# A helical minibinder against Vibrio glutathione peroxidase

The starting design is a 63-residue minibinder that lays two helices and its C-terminal end against glutathione peroxidase from Vibrio.

Target sequence: MNVHDFKVRAVSGDLVSLSKYHGKTLLIVNIATKCGLTPQLEGLEKLHQAYKEKGFEVLGFPCNQFLEQSPEDDQGIMDFCQVNYGVSFTNFAKIEVNGPDADPLFKHLKMQRHDDKSNDASEGLLEKLTSIGQVFDDGELKWNFTKFLVDGEGKVVERYSPTYSAEELAEDIEKLL

Starting binder: NNEEEEEEREFEELKKLFAEYMKVKAVLEELEALGFSPKEVRGVRRKYEKLHSKVMARLSKFV

On the binder's first helix, Phe11, Lys15 and Phe18 cover a patch formed by the target's Leu67, Lys128, Ser131 and Ile132. On the second, His52 hydrogen-bonds to target Glu68, Leu59 rests on target Leu67, and Ser60 meets target Cys35 and Gly36. The binder's terminal Val63 lies against the target's Leu129 and Trp143, with its backbone hydrogen-bonded to target Gly36 and Trp143.

All structures are predictions, and every effect on binding is judged from those computed complexes, not measured. Each mutant is compared with the parent sequence, the best design up to that point, and substitutions always refer to the binder.

## The face over target Leu67 and Ile132

The first mutant combines F11H, K15I, F18L and M56A, and the modelled interface deteriorates sharply. No reliable binding arrangement emerges. Shrinking both phenylalanines and making one polar may leave target Ile132 poorly covered, but the four substitutions cannot be separated.

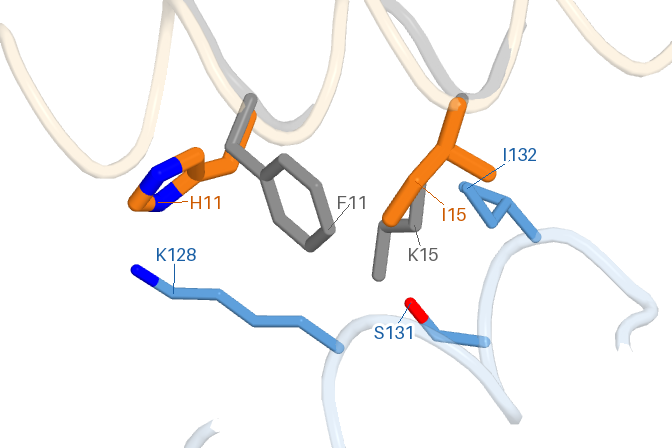
F11H and K15I overlaid on the parent pose near target Lys128, Ser131 and Ile132, with old side chains gray, new ones orange and target residues blue. Dashes in these pictures mark polar contacts in a single prediction; the text counts only contacts that most of the models share.

With F18Y and S60T, the modelled interface deteriorates. Tyr18 keeps the phenylalanine's contacts with target Leu67 and Ile132. Thr60 reaches target Lys34 as well as Cys35 but loses the backbone hydrogen bond to Gly36. Either that loss or the added hydroxyl near hydrophobic residues could contribute.

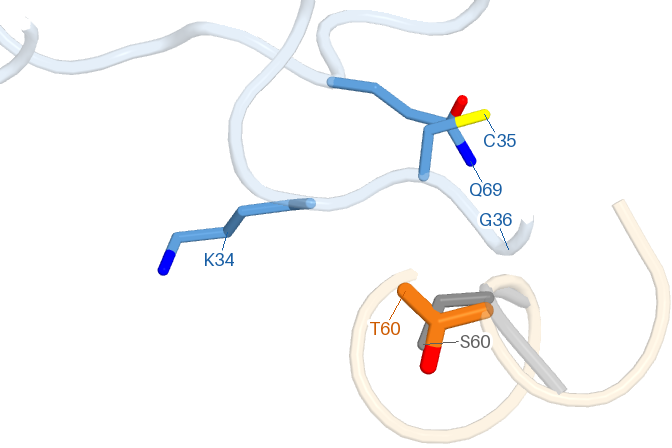
S60T beside target Lys34, Cys35, Gly36 and Gln69.

Pairing F18L with L59K causes a large deterioration of the modelled interface. The binder's placement becomes uncertain. Both original residues touch target Leu67, and a charged lysine is probably a poor partner for that nonpolar side chain.

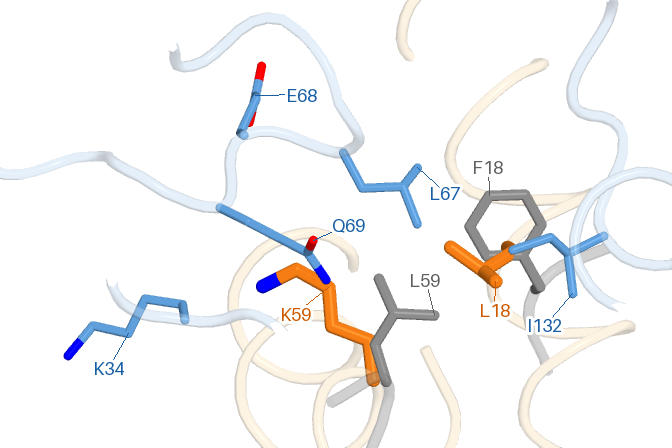
L59K and F18L among target Lys34, Leu67, Glu68, Gln69 and Ile132.

F11Q and K15N likewise make the modelled interface deteriorate severely. Again there is no dependable pose. Polar amides plausibly cannot replace the ring and long aliphatic stem that lay over target Lys128, Ser131 and Ile132.

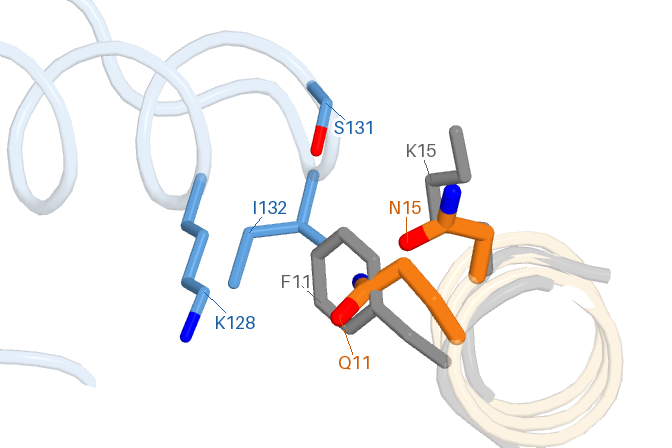
F11Q and K15N superimposed on the parent pose, with target Lys128, Ser131 and Ile132.

## The target loops around Lys34 and Glu68

When E49L, H52L, M56N and S60P are introduced together, the modelled interface improves. Leu52 trades histidine's hydrogen bond for packing against target Glu68, whose acidic side chain now accepts hydrogen bonds from binder Tyr21 and Tyr48 and forms a salt bridge with binder Lys25. Where Met56 only grazed target Leu67, Asn56 packs against target Lys34 and hydrogen-bonds to the Glu68 backbone. Pro60 rests on target Lys34 and Cys35, and position 49 remains out of contact.

The richer network around target Glu68 probably explains the gain, although no single substitution can be credited. All four are carried forward in the new parent sequence.

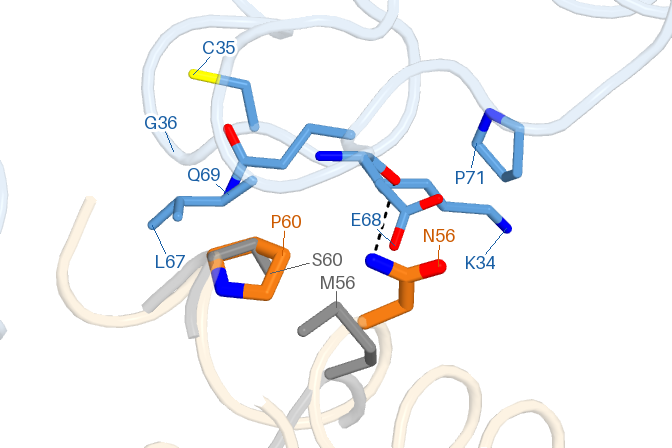
S60P and M56N with target Lys34, Cys35, Gly36, Leu67, Glu68, Gln69 and Pro71.

The mutant carrying F11M and Y21A shows a steep deterioration of the modelled interface. Met11 only brushes target Ser131 and Ile132, and Ala21 cannot hydrogen-bond to target Glu68. Binder Lys25 and Tyr48 also release that glutamate, suggesting that its partners depend on one another. New packing elsewhere does not compensate.

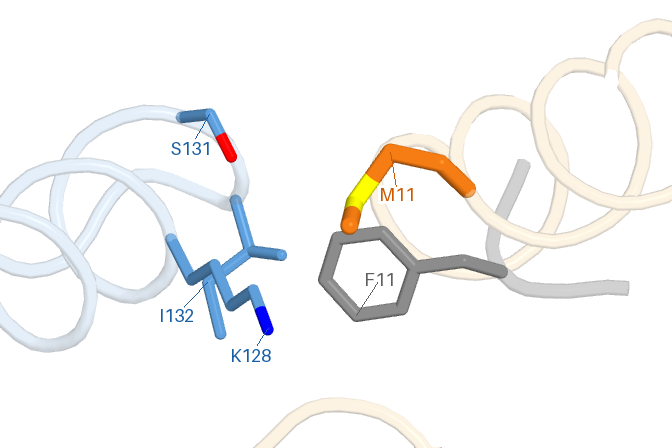
F11M near target Lys128, Ser131 and Ile132.

K15H with F18A leaves the modelled interface essentially unchanged, and the parent sequence stays. His15 replaces lysine's packing with a hydrogen bond to the backbone of target Ser131. Ala18 makes no stable contact, but binder Met22 and Leu59 take up target Leu67 and Ile132, respectively. The ring at position 18 therefore seems dispensable here.

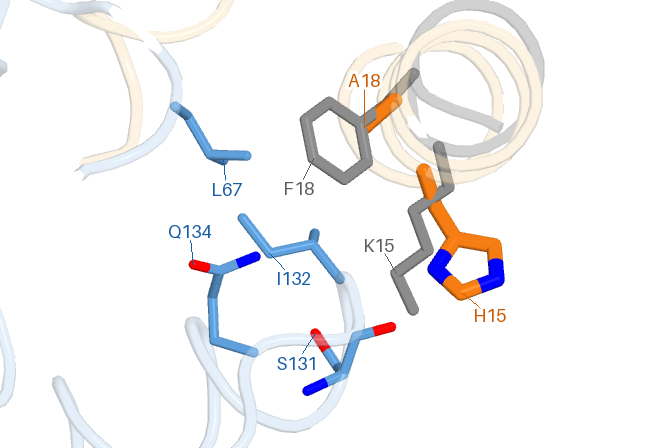
K15H and F18A with target Leu67, Ser131, Ile132 and Gln134.

Under Y48R, N56W, P60W and F62E, the modelled interface deteriorates greatly. The prediction offers no trustworthy pose. Two tryptophans may crowd the space beside target Lys34, and the tyrosine and asparagine that bonded to target Glu68 are both gone.

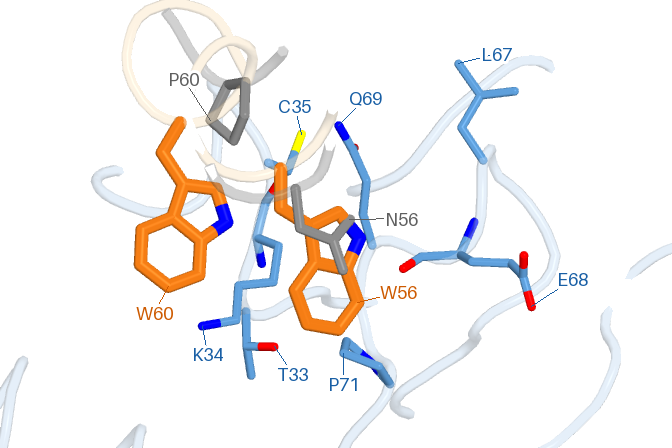
N56W and P60W overlaid on the parent pose, with target Thr33, Lys34, Cys35, Leu67, Glu68, Gln69 and Pro71.

The modelled interface holds steady with F18I and Y48I, which are not retained. Ile18 still covers target Leu67 and Ile132. Ile48 loses contact with target Glu68, and binder Asn56 loses its hydrogen bond, so this network can evidently spare some members.

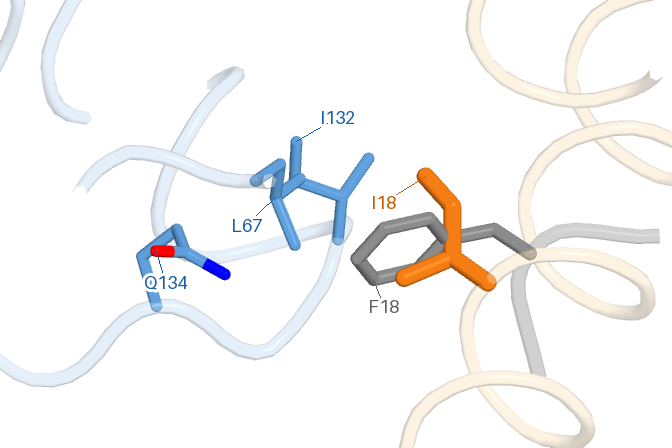
F18I beside target Leu67, Ile132 and Gln134.

F18V, K39R, N56M and L59I also produce no appreciable change in the modelled interface and are set aside. Val18 touches only target Leu67, while Met56 exchanges a hydrogen bond for packing across target Lys34, Glu68 and Gln69. Ile59 makes lighter contact than leucine, and position 39 stays unengaged. The new packing may offset these losses.

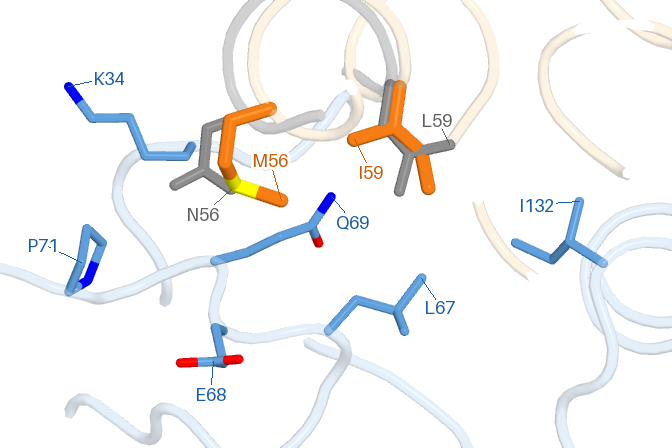
N56M and L59I among target Lys34, Leu67, Glu68, Gln69, Pro71 and Ile132.

## The binder's C-terminus and neighbouring helical contacts

Combining F11S and V63Q makes the modelled interface deteriorate markedly. Neither new residue holds the target, the binder shifts, and its Tyr21 and Lys25 leave target Glu68. Polar side chains seem ill suited to the hydrophobic surfaces at target Ile132, Leu129 and Trp143.

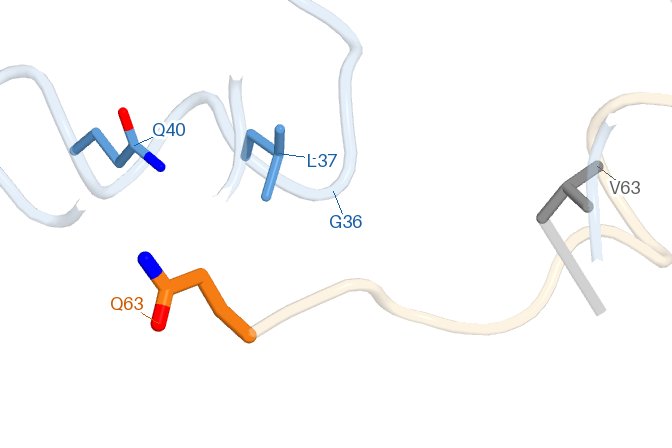
V63Q near target Gly36, Leu37 and Gln40, with the old binder laid onto the new pose.

For Y48F with L52A, the deterioration of the modelled interface is large. Both positions lose target Glu68, as do binder Tyr21 and Asn56. Since Y48I also removed the hydroxyl and was tolerated, the lost bulk of Leu52 is the likelier cause, though it is not tested alone.

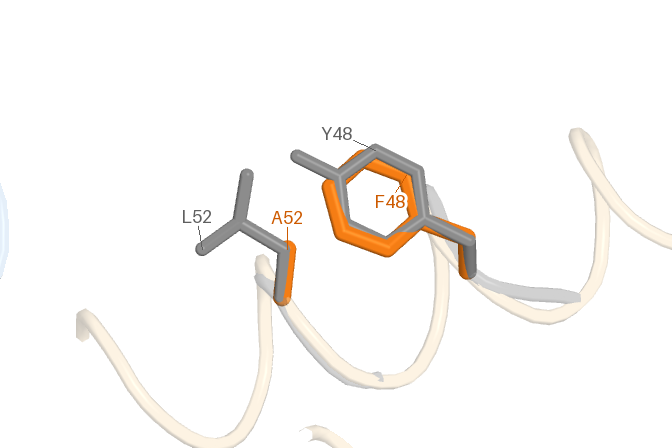
Y48F and L52A, with the old binder laid onto the new pose and no target residue close enough to draw.

The modelled interface deteriorates substantially with K15G and F62D. Asp62 forms a salt bridge with target Lys128, which the phenylalanine only skimmed. However, Gly15 loses target Ser131 and Ile132, binder Phe11 leaves Ile132, and binder Tyr21 and Lys25 release target Glu68. Glycine may loosen the first helix, costing more than the new charge pair provides.

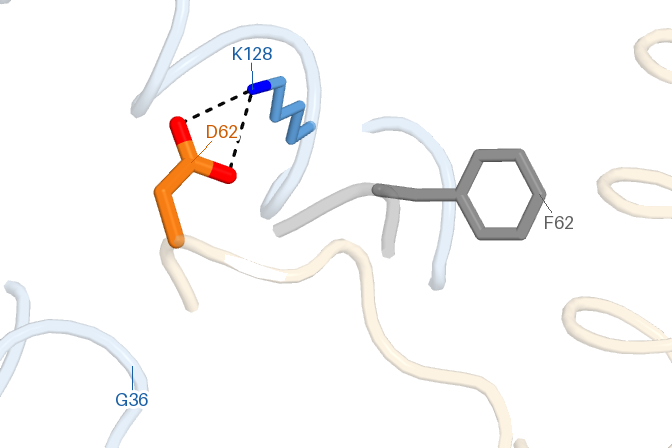
F62D with target Gly36 and Lys128, the old binder superimposed on the new pose.

## Packing across both binder helices

With E7F and F18V, the modelled interface improves greatly. Position 7 has no stable target contact before or after, and Val18 only grazes target Leu67 and Ile132. Binder Met22 now packs on Leu67, and the backbone of binder Phe62 hydrogen-bonds to target Lys128.

A smaller residue at position 18 may let the helices settle differently, but F18V appeared earlier in a neutral mutant, and the contacts do not fully explain the gain. Both substitutions enter the parent sequence.

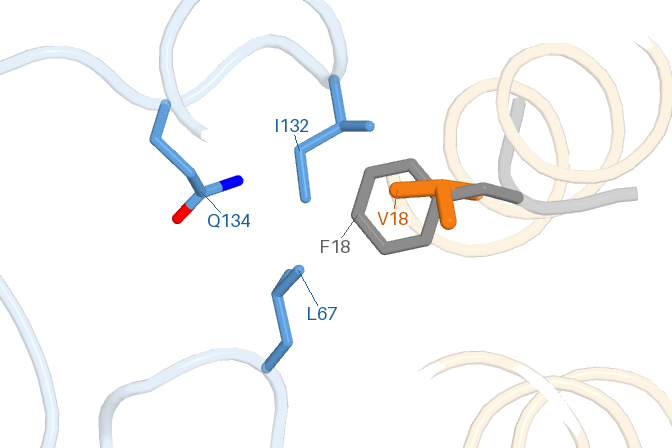
F18V next to target Leu67, Ile132 and Gln134.

K25L, L52I, P60W and F62Y together make the modelled interface deteriorate. Leu25 cannot form the salt bridge to target Glu68, although Ile52 preserves packing there. Trp60 exchanges contact with target Lys34 for a backbone hydrogen bond to Gly36, and Tyr62 loses the bond to target Lys128. The missing charge pair is one plausible cause.

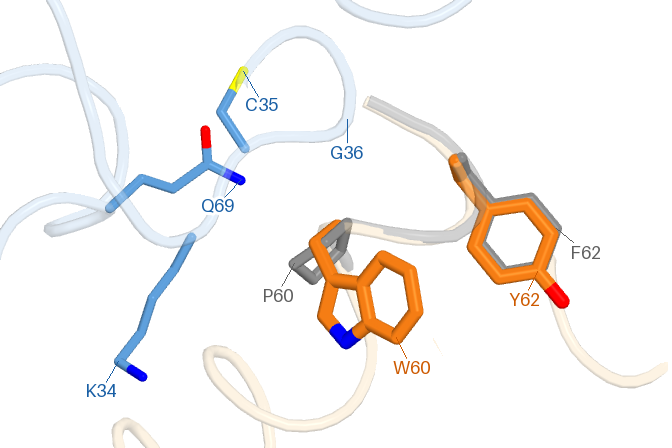
P60W and F62Y with target Lys34, Cys35, Gly36 and Gln69.

A pronounced deterioration of the modelled interface follows Y21W and L59R. No convincing pose remains. Tryptophan lacks the hydroxyl that bonded to target Glu68, and arginine, like lysine earlier, would put charge against target Leu67.

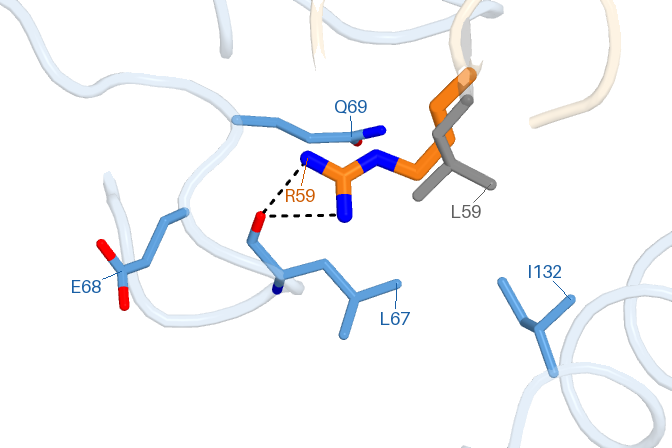
L59R near target Leu67, Glu68, Gln69 and Ile132.

In the mutant with V18F, K47E, L52K and V63F, the modelled interface deteriorates heavily. Phe18 restores packing on target Leu67 and Ile132, Lys52 pairs with target Glu68, and Phe63 keeps the terminal hydrogen bonds, while position 47 remains out of contact. Yet binder Phe11, Tyr21 and Met22 each lose an interaction, suggesting that the larger side chains displace the first helix.

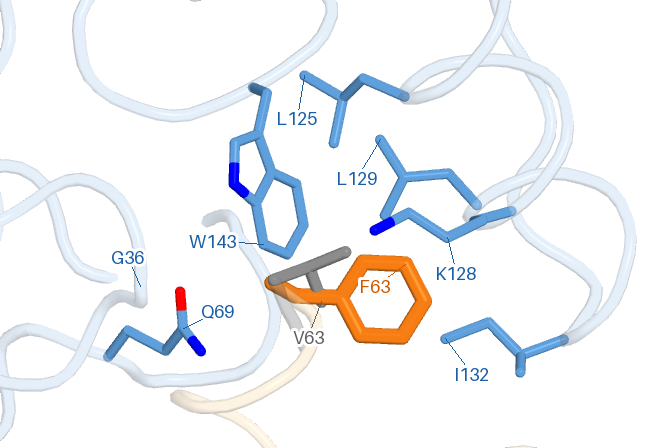
V63F among target Gly36, Gln69, Leu125, Lys128, Leu129, Ile132 and Trp143.

K25Q plus Y48L brings a strong deterioration of the modelled interface. Gln25 makes only glancing contact with target Glu68, Leu48 has no stable contact, and binder Asn56 loses its hydrogen bond. Given the earlier tolerance of Y48I, removing the positive charge as well may be what overtaxes the network.

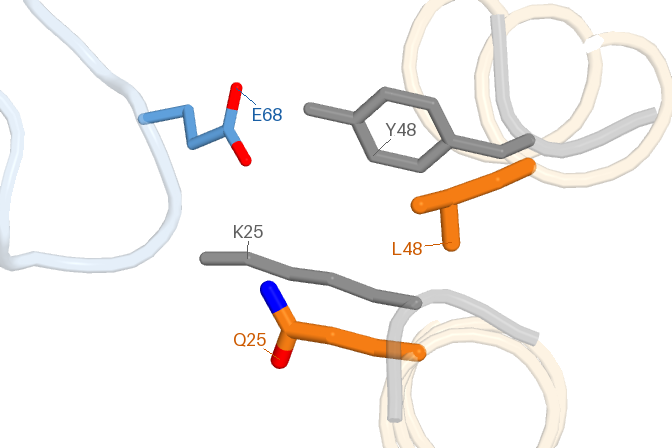
K25Q and Y48L beside target Glu68.

With K15I, L52F, L59N and V63I, the modelled interface deteriorates drastically. The binder cannot be placed with confidence. Asparagine removes hydrophobic cover from target Leu67, and added bulk at positions 52 and 63 may compound the loss.

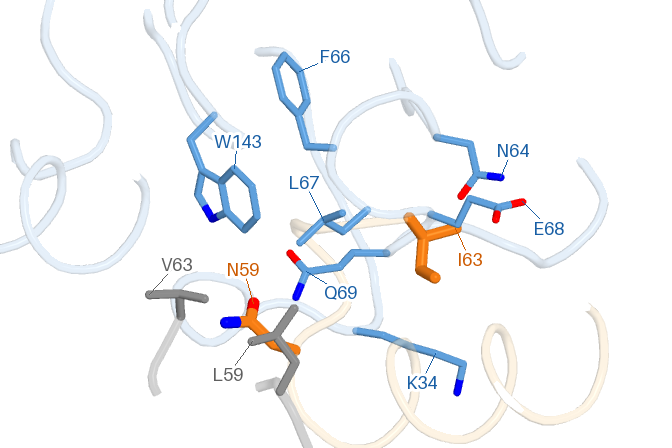
V63I and L59N overlaid on the parent pose, with target Lys34, Asn64, Phe66, Leu67, Glu68, Gln69 and Trp143.

## The complete interface

The best design carries E7F, F18V, E49L, H52L, M56N and S60P. Its modelled interface is greatly improved over the start and is predicted with confidence.

Final binder: NNEEEEFEREFEELKKLVAEYMKVKAVLEELEALGFSPKEVRGVRRKYLKLLSKVNARLPKFV

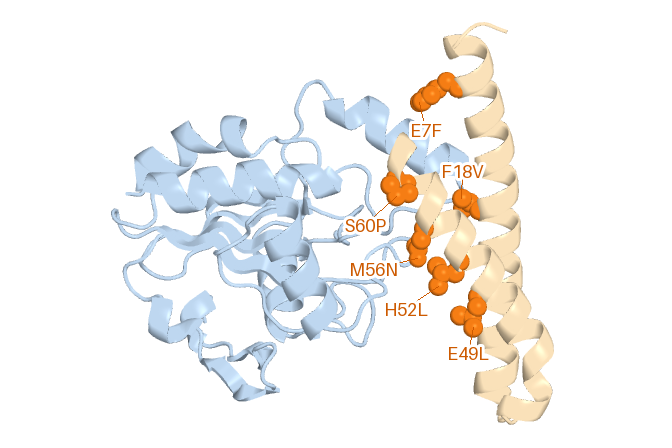
The final complex, with the target pale blue, the binder pale orange and side chains that differ from the start as orange spheres.

Because every mutant combines substitutions, preferences at individual positions remain inferences. The predictions favor surrounding target Glu68 with a positive charge at binder position 25, a tyrosine hydroxyl at 21 and leucine packing at 52. Binder Tyr48 and Asn56 support this network but appear replaceable, while binder Pro60 fits beside target Lys34 and Cys35.

On the hydrophobic surface, the predictions favor binder Phe11 over target Ile132, binder Met22 and an aliphatic residue at 59 over target Leu67, and a compact terminal Val63 against target Leu125, Leu129 and Trp143. Binder position 18 can be small, and position 15 accepts lysine or histidine beside target Ser131. They argue against polar residues at binder positions 11, 59 and 63, extra bulk at 63, acidic residues at 62, and new salt bridges gained at the expense of the existing contacts.